A binder for this PadR family transcriptional regulator from Micrococcales faces a mixed surface. The site spreads aromatic rings and small nonpolar patches among lysines, arginines and glutamates, so a partner has to cover greasy groups while leaving charged ones paired or in water.

Target sequence: MNMRFPFSLGVKHRLSGHVMIEPMKEPGALREWQRGVLSPGVLATLADGAAHGYAIAQYLQHMGIGSLKVGILYPVLNRLEADGLVNSHWSEGDRGPGKKVFEITVLGSQQLQSMREEWPRFATAVANLLDADVARPQN

Starting binder, a 74-residue minibinder: NMLEFMAREFLEIMQEMLRELKEDLEEIIEEARKKGLSSEDALRAIQAEVAEYAEEFMEHKRSFLRDFLRELAQ

All structures here are predicted, and every verdict on binding comes from calculation rather than experiment.

Target residues are always marked as such; all others belong to the binder. On helix 1, M2, M6 and E9 gather around target W90, while E20 hydrogen-bonds to the backbone of target V70 and G71. Helix 2 contributes mostly salt bridges. Each variant is made from the parent, the best design so far, and its mutations are kept only if it does better.

## Variant 1: H60→Q/S63→V

With H60→Q/S63→V, the modelled interaction gets stronger, making this the parent. On helix 2, S63 hydrogen-bonds to target N78 and K100, whereas valine simply rests against that asparagine. Position 60 stays in light contact with the target. Nonpolar packing may be worth more here than the hydrogen bonds, but neither mutation is tested alone.

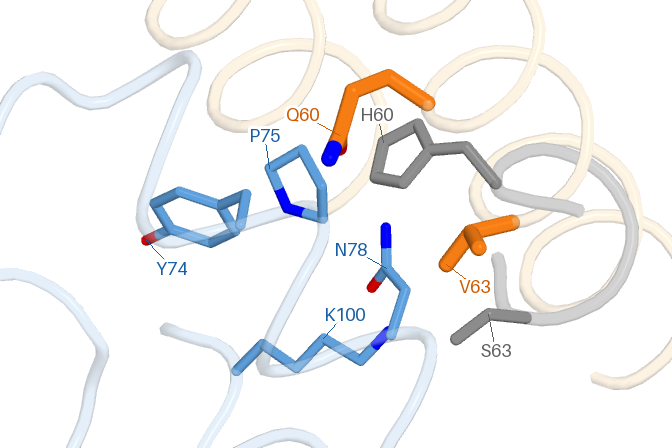
H60→Q and S63→V near target Y74, P75, N78 and K100, with old side chains gray, new ones orange and target residues blue. Only one of the repeated predictions is pictured each time, with dashes for its possible hydrogen bonds; some don't hold up in repeat predictions, and the text doesn't count them.

## Variant 2: K34→A

K34→A scores level with the parent. Neither side chain at this helix 1 position engages the target, and the loss of E9's hydrogen bond to the target K100 backbone carries no evident cost.

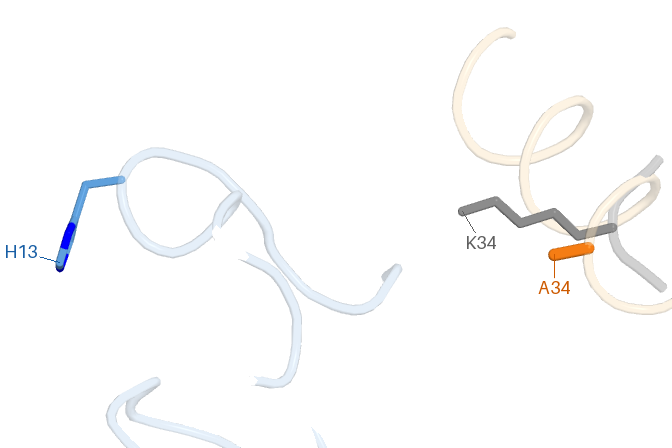
K34→A with target H13.

## Variant 3: D24→E/K34→T

D24→E/K34→T makes no appreciable computed difference. The longer acid keeps the salt bridge to target K69, and position 34 stays unengaged. A new bridge from E12 to target K99 brings no net gain.

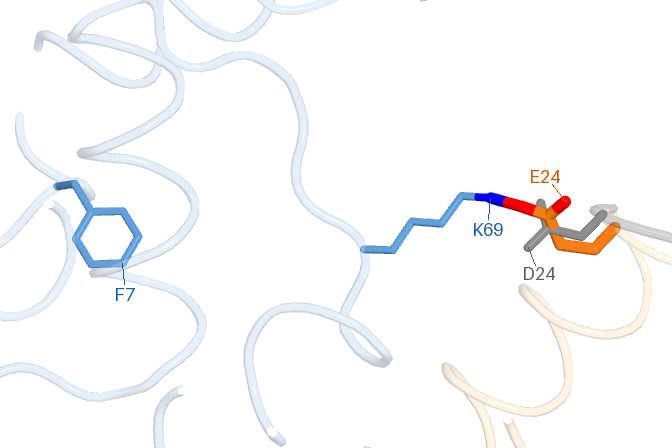
D24→E with target F7 and K69.

## Variant 4: M2→A/E49→K/R66→Y

M2→A/E49→K/R66→Y scores far below the parent, with no reliable placement on the target. In the parent, M2 lies against target W90, R66 pairs with target E81, and E49 has no lasting partner. Lost packing or a lost charge pair could be responsible.

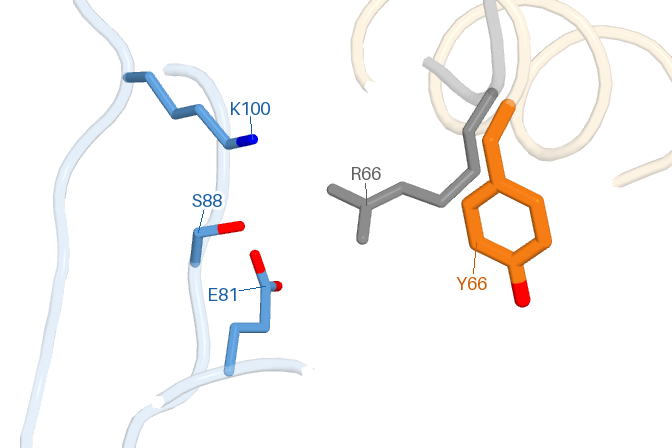
R66→Y with target E81, S88 and K100.

## Variant 5: F5→T/M6→D/E56→Y

F5→T/M6→D/E56→Y is heavily disfavored by the calculation, which finds no convincing complex. The original residues meet target P97 and G98 (F5), target W90 (M6) and target P75 (E56). Putting a charge where methionine covers tryptophan is one plausible cause.

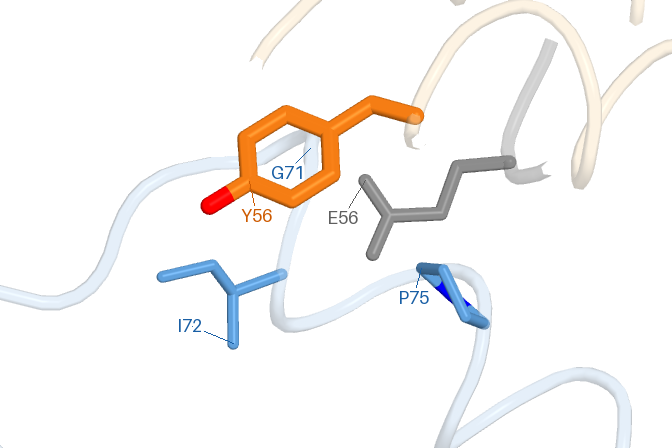
E56→Y with target G71, I72 and P75.

## Variant 6: E9→S/E49→K

E9→S/E49→K ties with the parent in silico. Serine still contacts target W90 but gives up the hydrogen bond to target K100, and position 49 remains free. Its tolerance of lysine here suggests that variant 4 suffers from its other mutations.

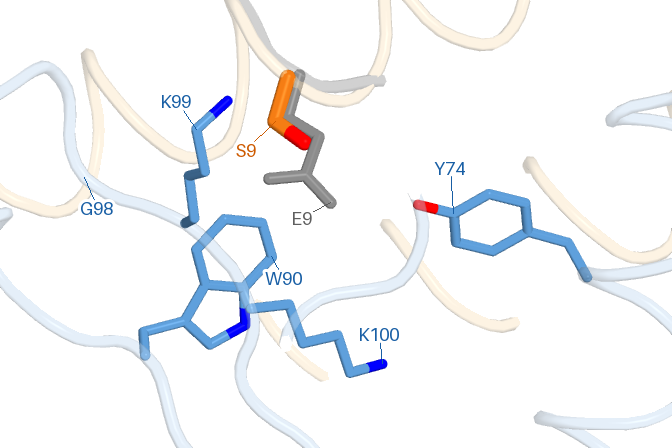
E9→S with target Y74, W90 and K100.

## Variant 7: E27→V

E27→V leaves the modelled interaction essentially unchanged. This helix 1 position has no persistent target contact as either residue, which probably makes its charge dispensable.

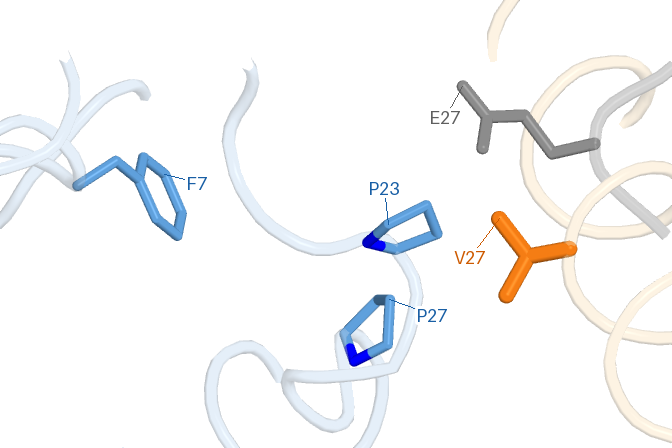
E27→V with target F7, P23 and P27.

## Variant 8: R33→A/F57→M

R33→A/F57→M outperforms the parent in silico and replaces it. Neither position, one on each helix, holds on to the target before or after, so the contacts do not explain the gain.

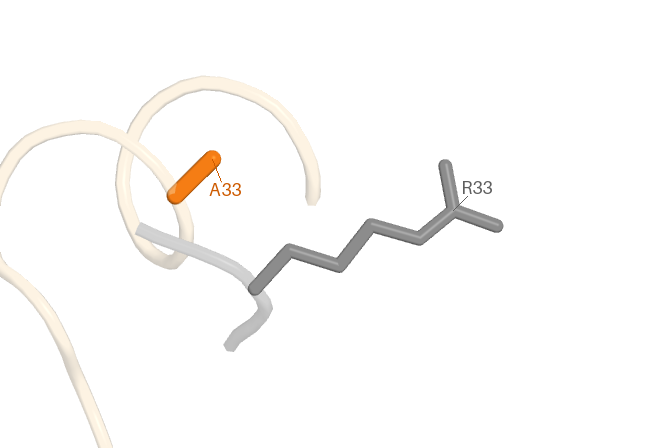
R33→A, with no target residue near enough to draw.

## Variant 9: F5→P/E20→K

F5→P/E20→K is far inferior by the score, and its binding mode is unresolved. Proline replaces the ring lying on target P97 and G98 and may distort helix 1. Lysine cannot accept E20's backbone hydrogen bonds, and might be repelled by target K69.

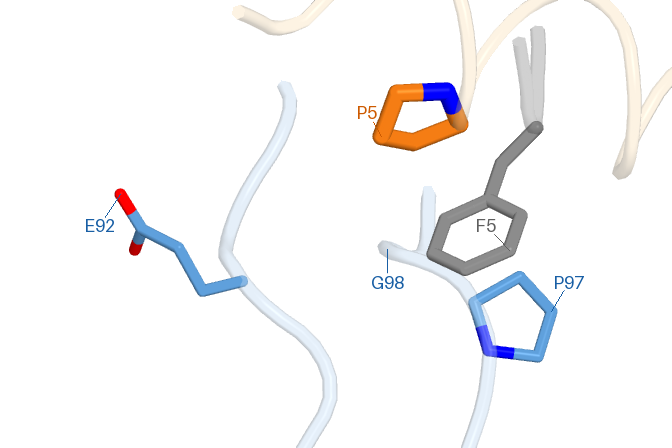
F5→P with target E92, P97 and G98.

## Variant 10: M2→Y/D67→F

With M2→Y/D67→F, the modelled interaction gets much weaker and no dependable arrangement emerges. The parent's M2 fits against target W90 and E92, while D67 hydrogen-bonds to target W90 and pairs with target K100. Phenylalanine cannot make those polar links, and the added rings may crowd the tryptophan.

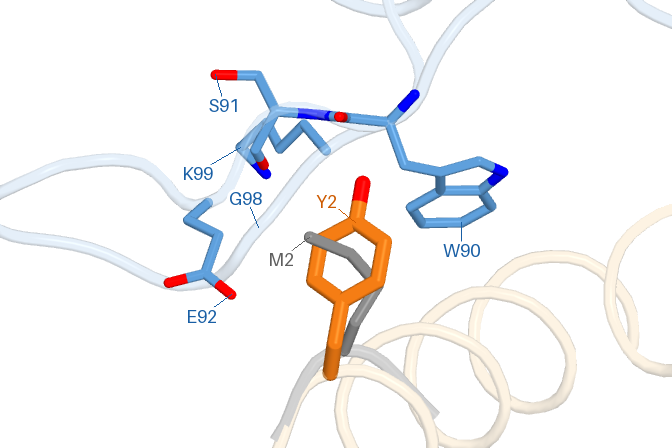
M2→Y laid onto the parent's pose, with target W90, S91 and E92.

## Variant 11: F5→G

F5→G scores above the parent and is carried forward. Glycine only grazes target P97 and G98, where the ring used to rest, but the binder shifts and D67 gains packing against target W90. Removing bulk may let the helices settle more favorably.

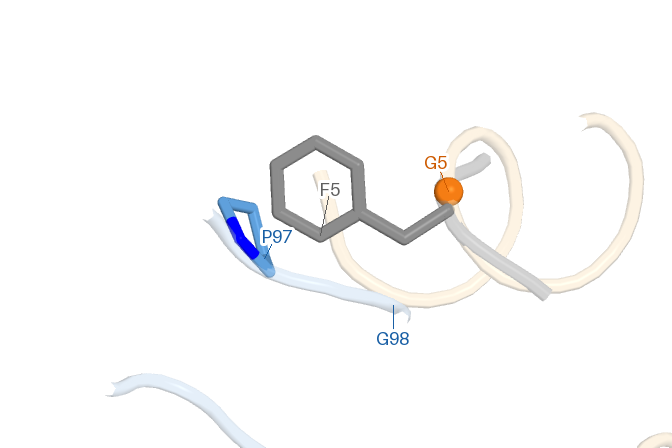
F5→G with target P97 and G98, the old binder laid onto the new pose.

## Variant 12: E20→M/V63→Y

E20→M/V63→Y underperforms badly in silico. Methionine contacts target G71 and I72 but forfeits glutamate's backbone hydrogen bonds, while tyrosine adds a bond to the target N78 backbone. The binder moves, separating M17 from target V70 and D24 from target K69. New contacts, including E9 with target Y74, apparently cannot compensate.

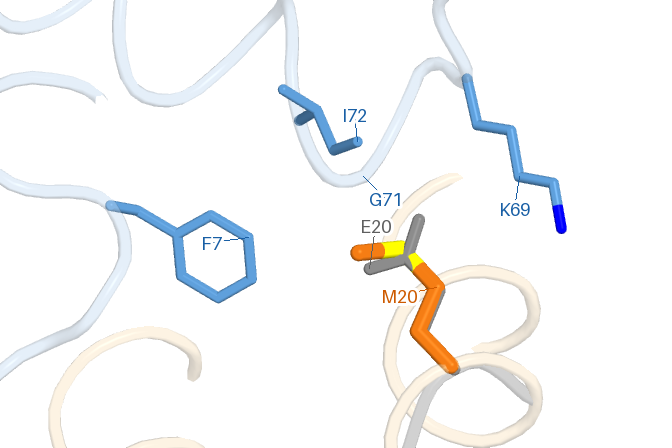
E20→M with target K69, G71 and I72, the old binder laid onto the new pose.

## Variant 13: Y53→F/V63→I

Y53→F/V63→I scores far below the parent. Position 53 loses its faint contact with target K69, and isoleucine still meets target N78, but the binder shifts and Q60 parts from target Y74 and N78. Either the missing hydroxyl or the extra bulk could be unsettling helix 2.

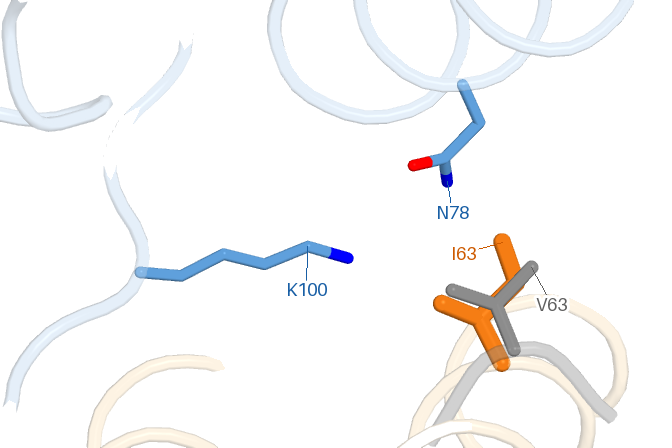
V63→I with target N78 and K100.

## Variant 14: K34→R/A42→L/E56→A

K34→R/A42→L/E56→A is favored by the calculation and becomes the parent. Positions 34 and 42 stay off the interface. Where E56 leans on target P75, alanine just brushes target G71 and P75. The binder repositions, pairing K35 with target E26 and E49 with target R31, although E31 also nears the like-charged target E26. A smaller residue 56 may permit this, but its effect is not isolated.

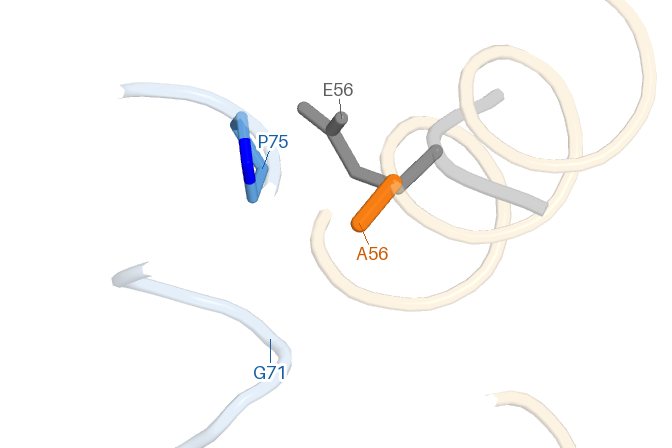
E56→A with target G71 and P75.

## Variant 15: N1→S/R8→E

N1→S/R8→E scores about the same as the parent. Both positions lose glancing contacts with target P97, and D67 loses its hydrogen bond to target W90. The attraction and repulsion at target E26 vanish together, perhaps cancelling out.

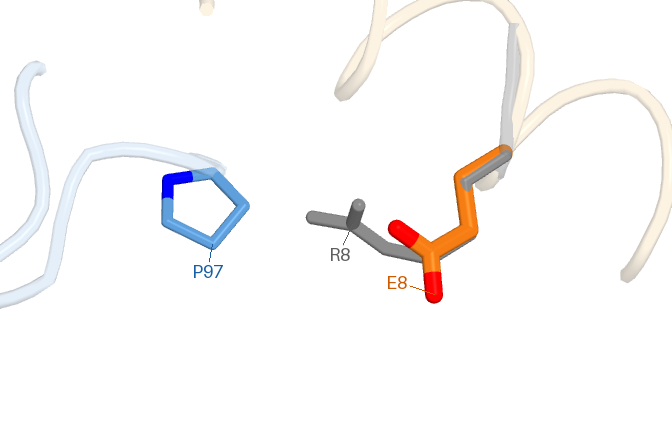
R8→E with target P97.

## Variant 16: N1→Y/M2→E/K35→M

N1→Y/M2→E/K35→M weakens the modelled interaction. Position 1 trades a light touch on target P97 for one on target E92. Position 2 keeps target W90 but loses target E92, possibly through repulsion between the acids. M35 cannot pair with target E26, and in the shifted complex D67 leaves target W90.

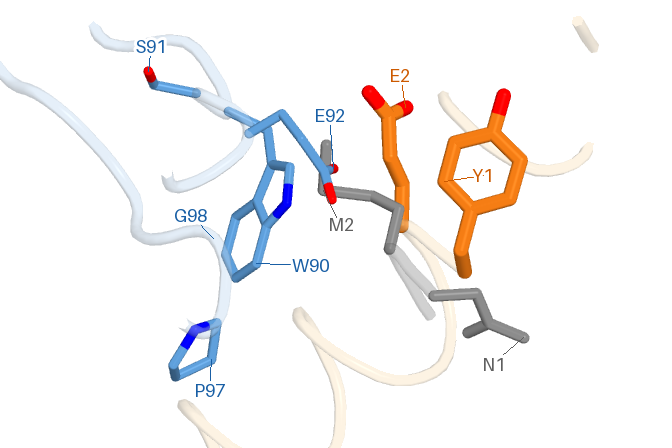
N1→Y and M2→E with target W90, E92 and P97.

## Variant 17: E9→Y/E20→I

E9→Y/E20→I is strongly disfavored by the calculation, leaving the binder's position uncertain. Both glutamates hydrogen-bond to target backbone in the parent. Since position 9 tolerates serine, losing E20 is a likely cause, though tyrosine could also crowd target W90.

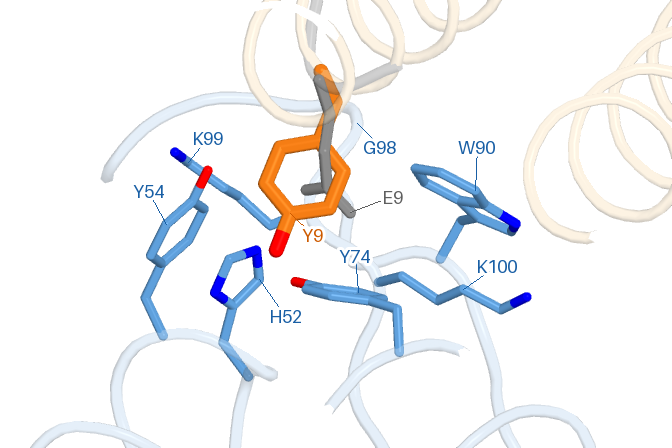
E9→Y laid onto the parent's pose, with target Y74, W90 and K100.

## Variant 18: N1→S/Q60→H

N1→S/Q60→H roughly matches the parent by the score. Position 1 still skims target P97, and histidine stays against target Y74 without glutamine's hydrogen bond to target N78. This hints that V63 matters more in variant 1, although the background differs.

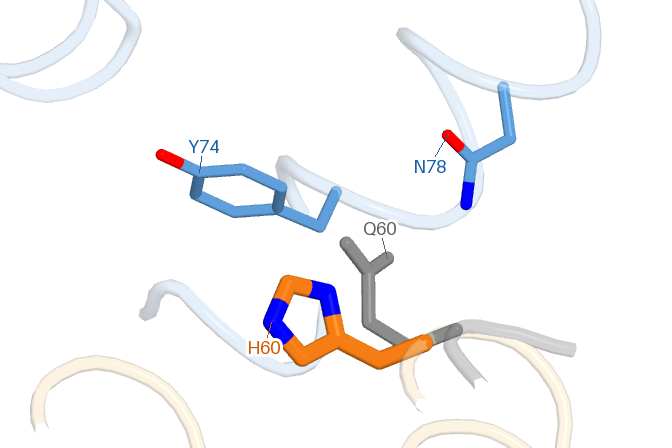
Q60→H with target Y74 and N78.

## What this target wants

The best design is variant 14, which scores far above the start and has a confidently predicted interface. It carries F5→G/R33→A/K34→R/A42→L/E56→A/F57→M/H60→Q/S63→V.

Final sequence: NMLEGMAREFLEIMQEMLRELKEDLEEIIEEAARKGLSSEDLLRAIQAEVAEYAEAMMEQKRVFLRDFLRELAQ

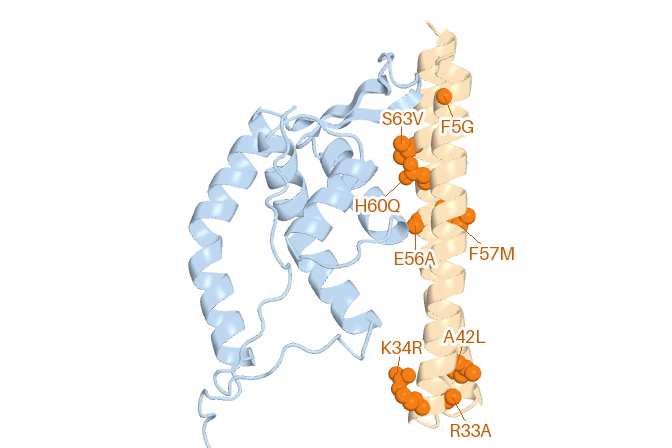
The final complex, with the target pale blue, the binder pale orange and side chains that differ from the start as orange spheres.

The predictions favor nonpolar cover along helix 1: M2 and M6 on target W90, I13 on target Y74, and M17 on target V70 and G71. Beside it, they favor glutamate at position 20 to accept hydrogen bonds from the target backbone. Every variant replacing E20 scores far lower, though each has another mutation too.

Around this strip, the best model matches charges: D24, E49 and E52 face the basic patch of target R31, R35 and K69, R66 pairs with target E81, and D67 links target W90 and K100. The calculation prefers glycine to phenylalanine at position 5. Alanine at 56 and valine at 63 belong to favored combinations, and position 60 takes glutamine or histidine against target Y74.

On the evidence of combined mutations, the predictions advise against acids at positions 2 and 6, residues larger than valine at 63, aromatic replacements for R66 or D67, and above all giving up E20.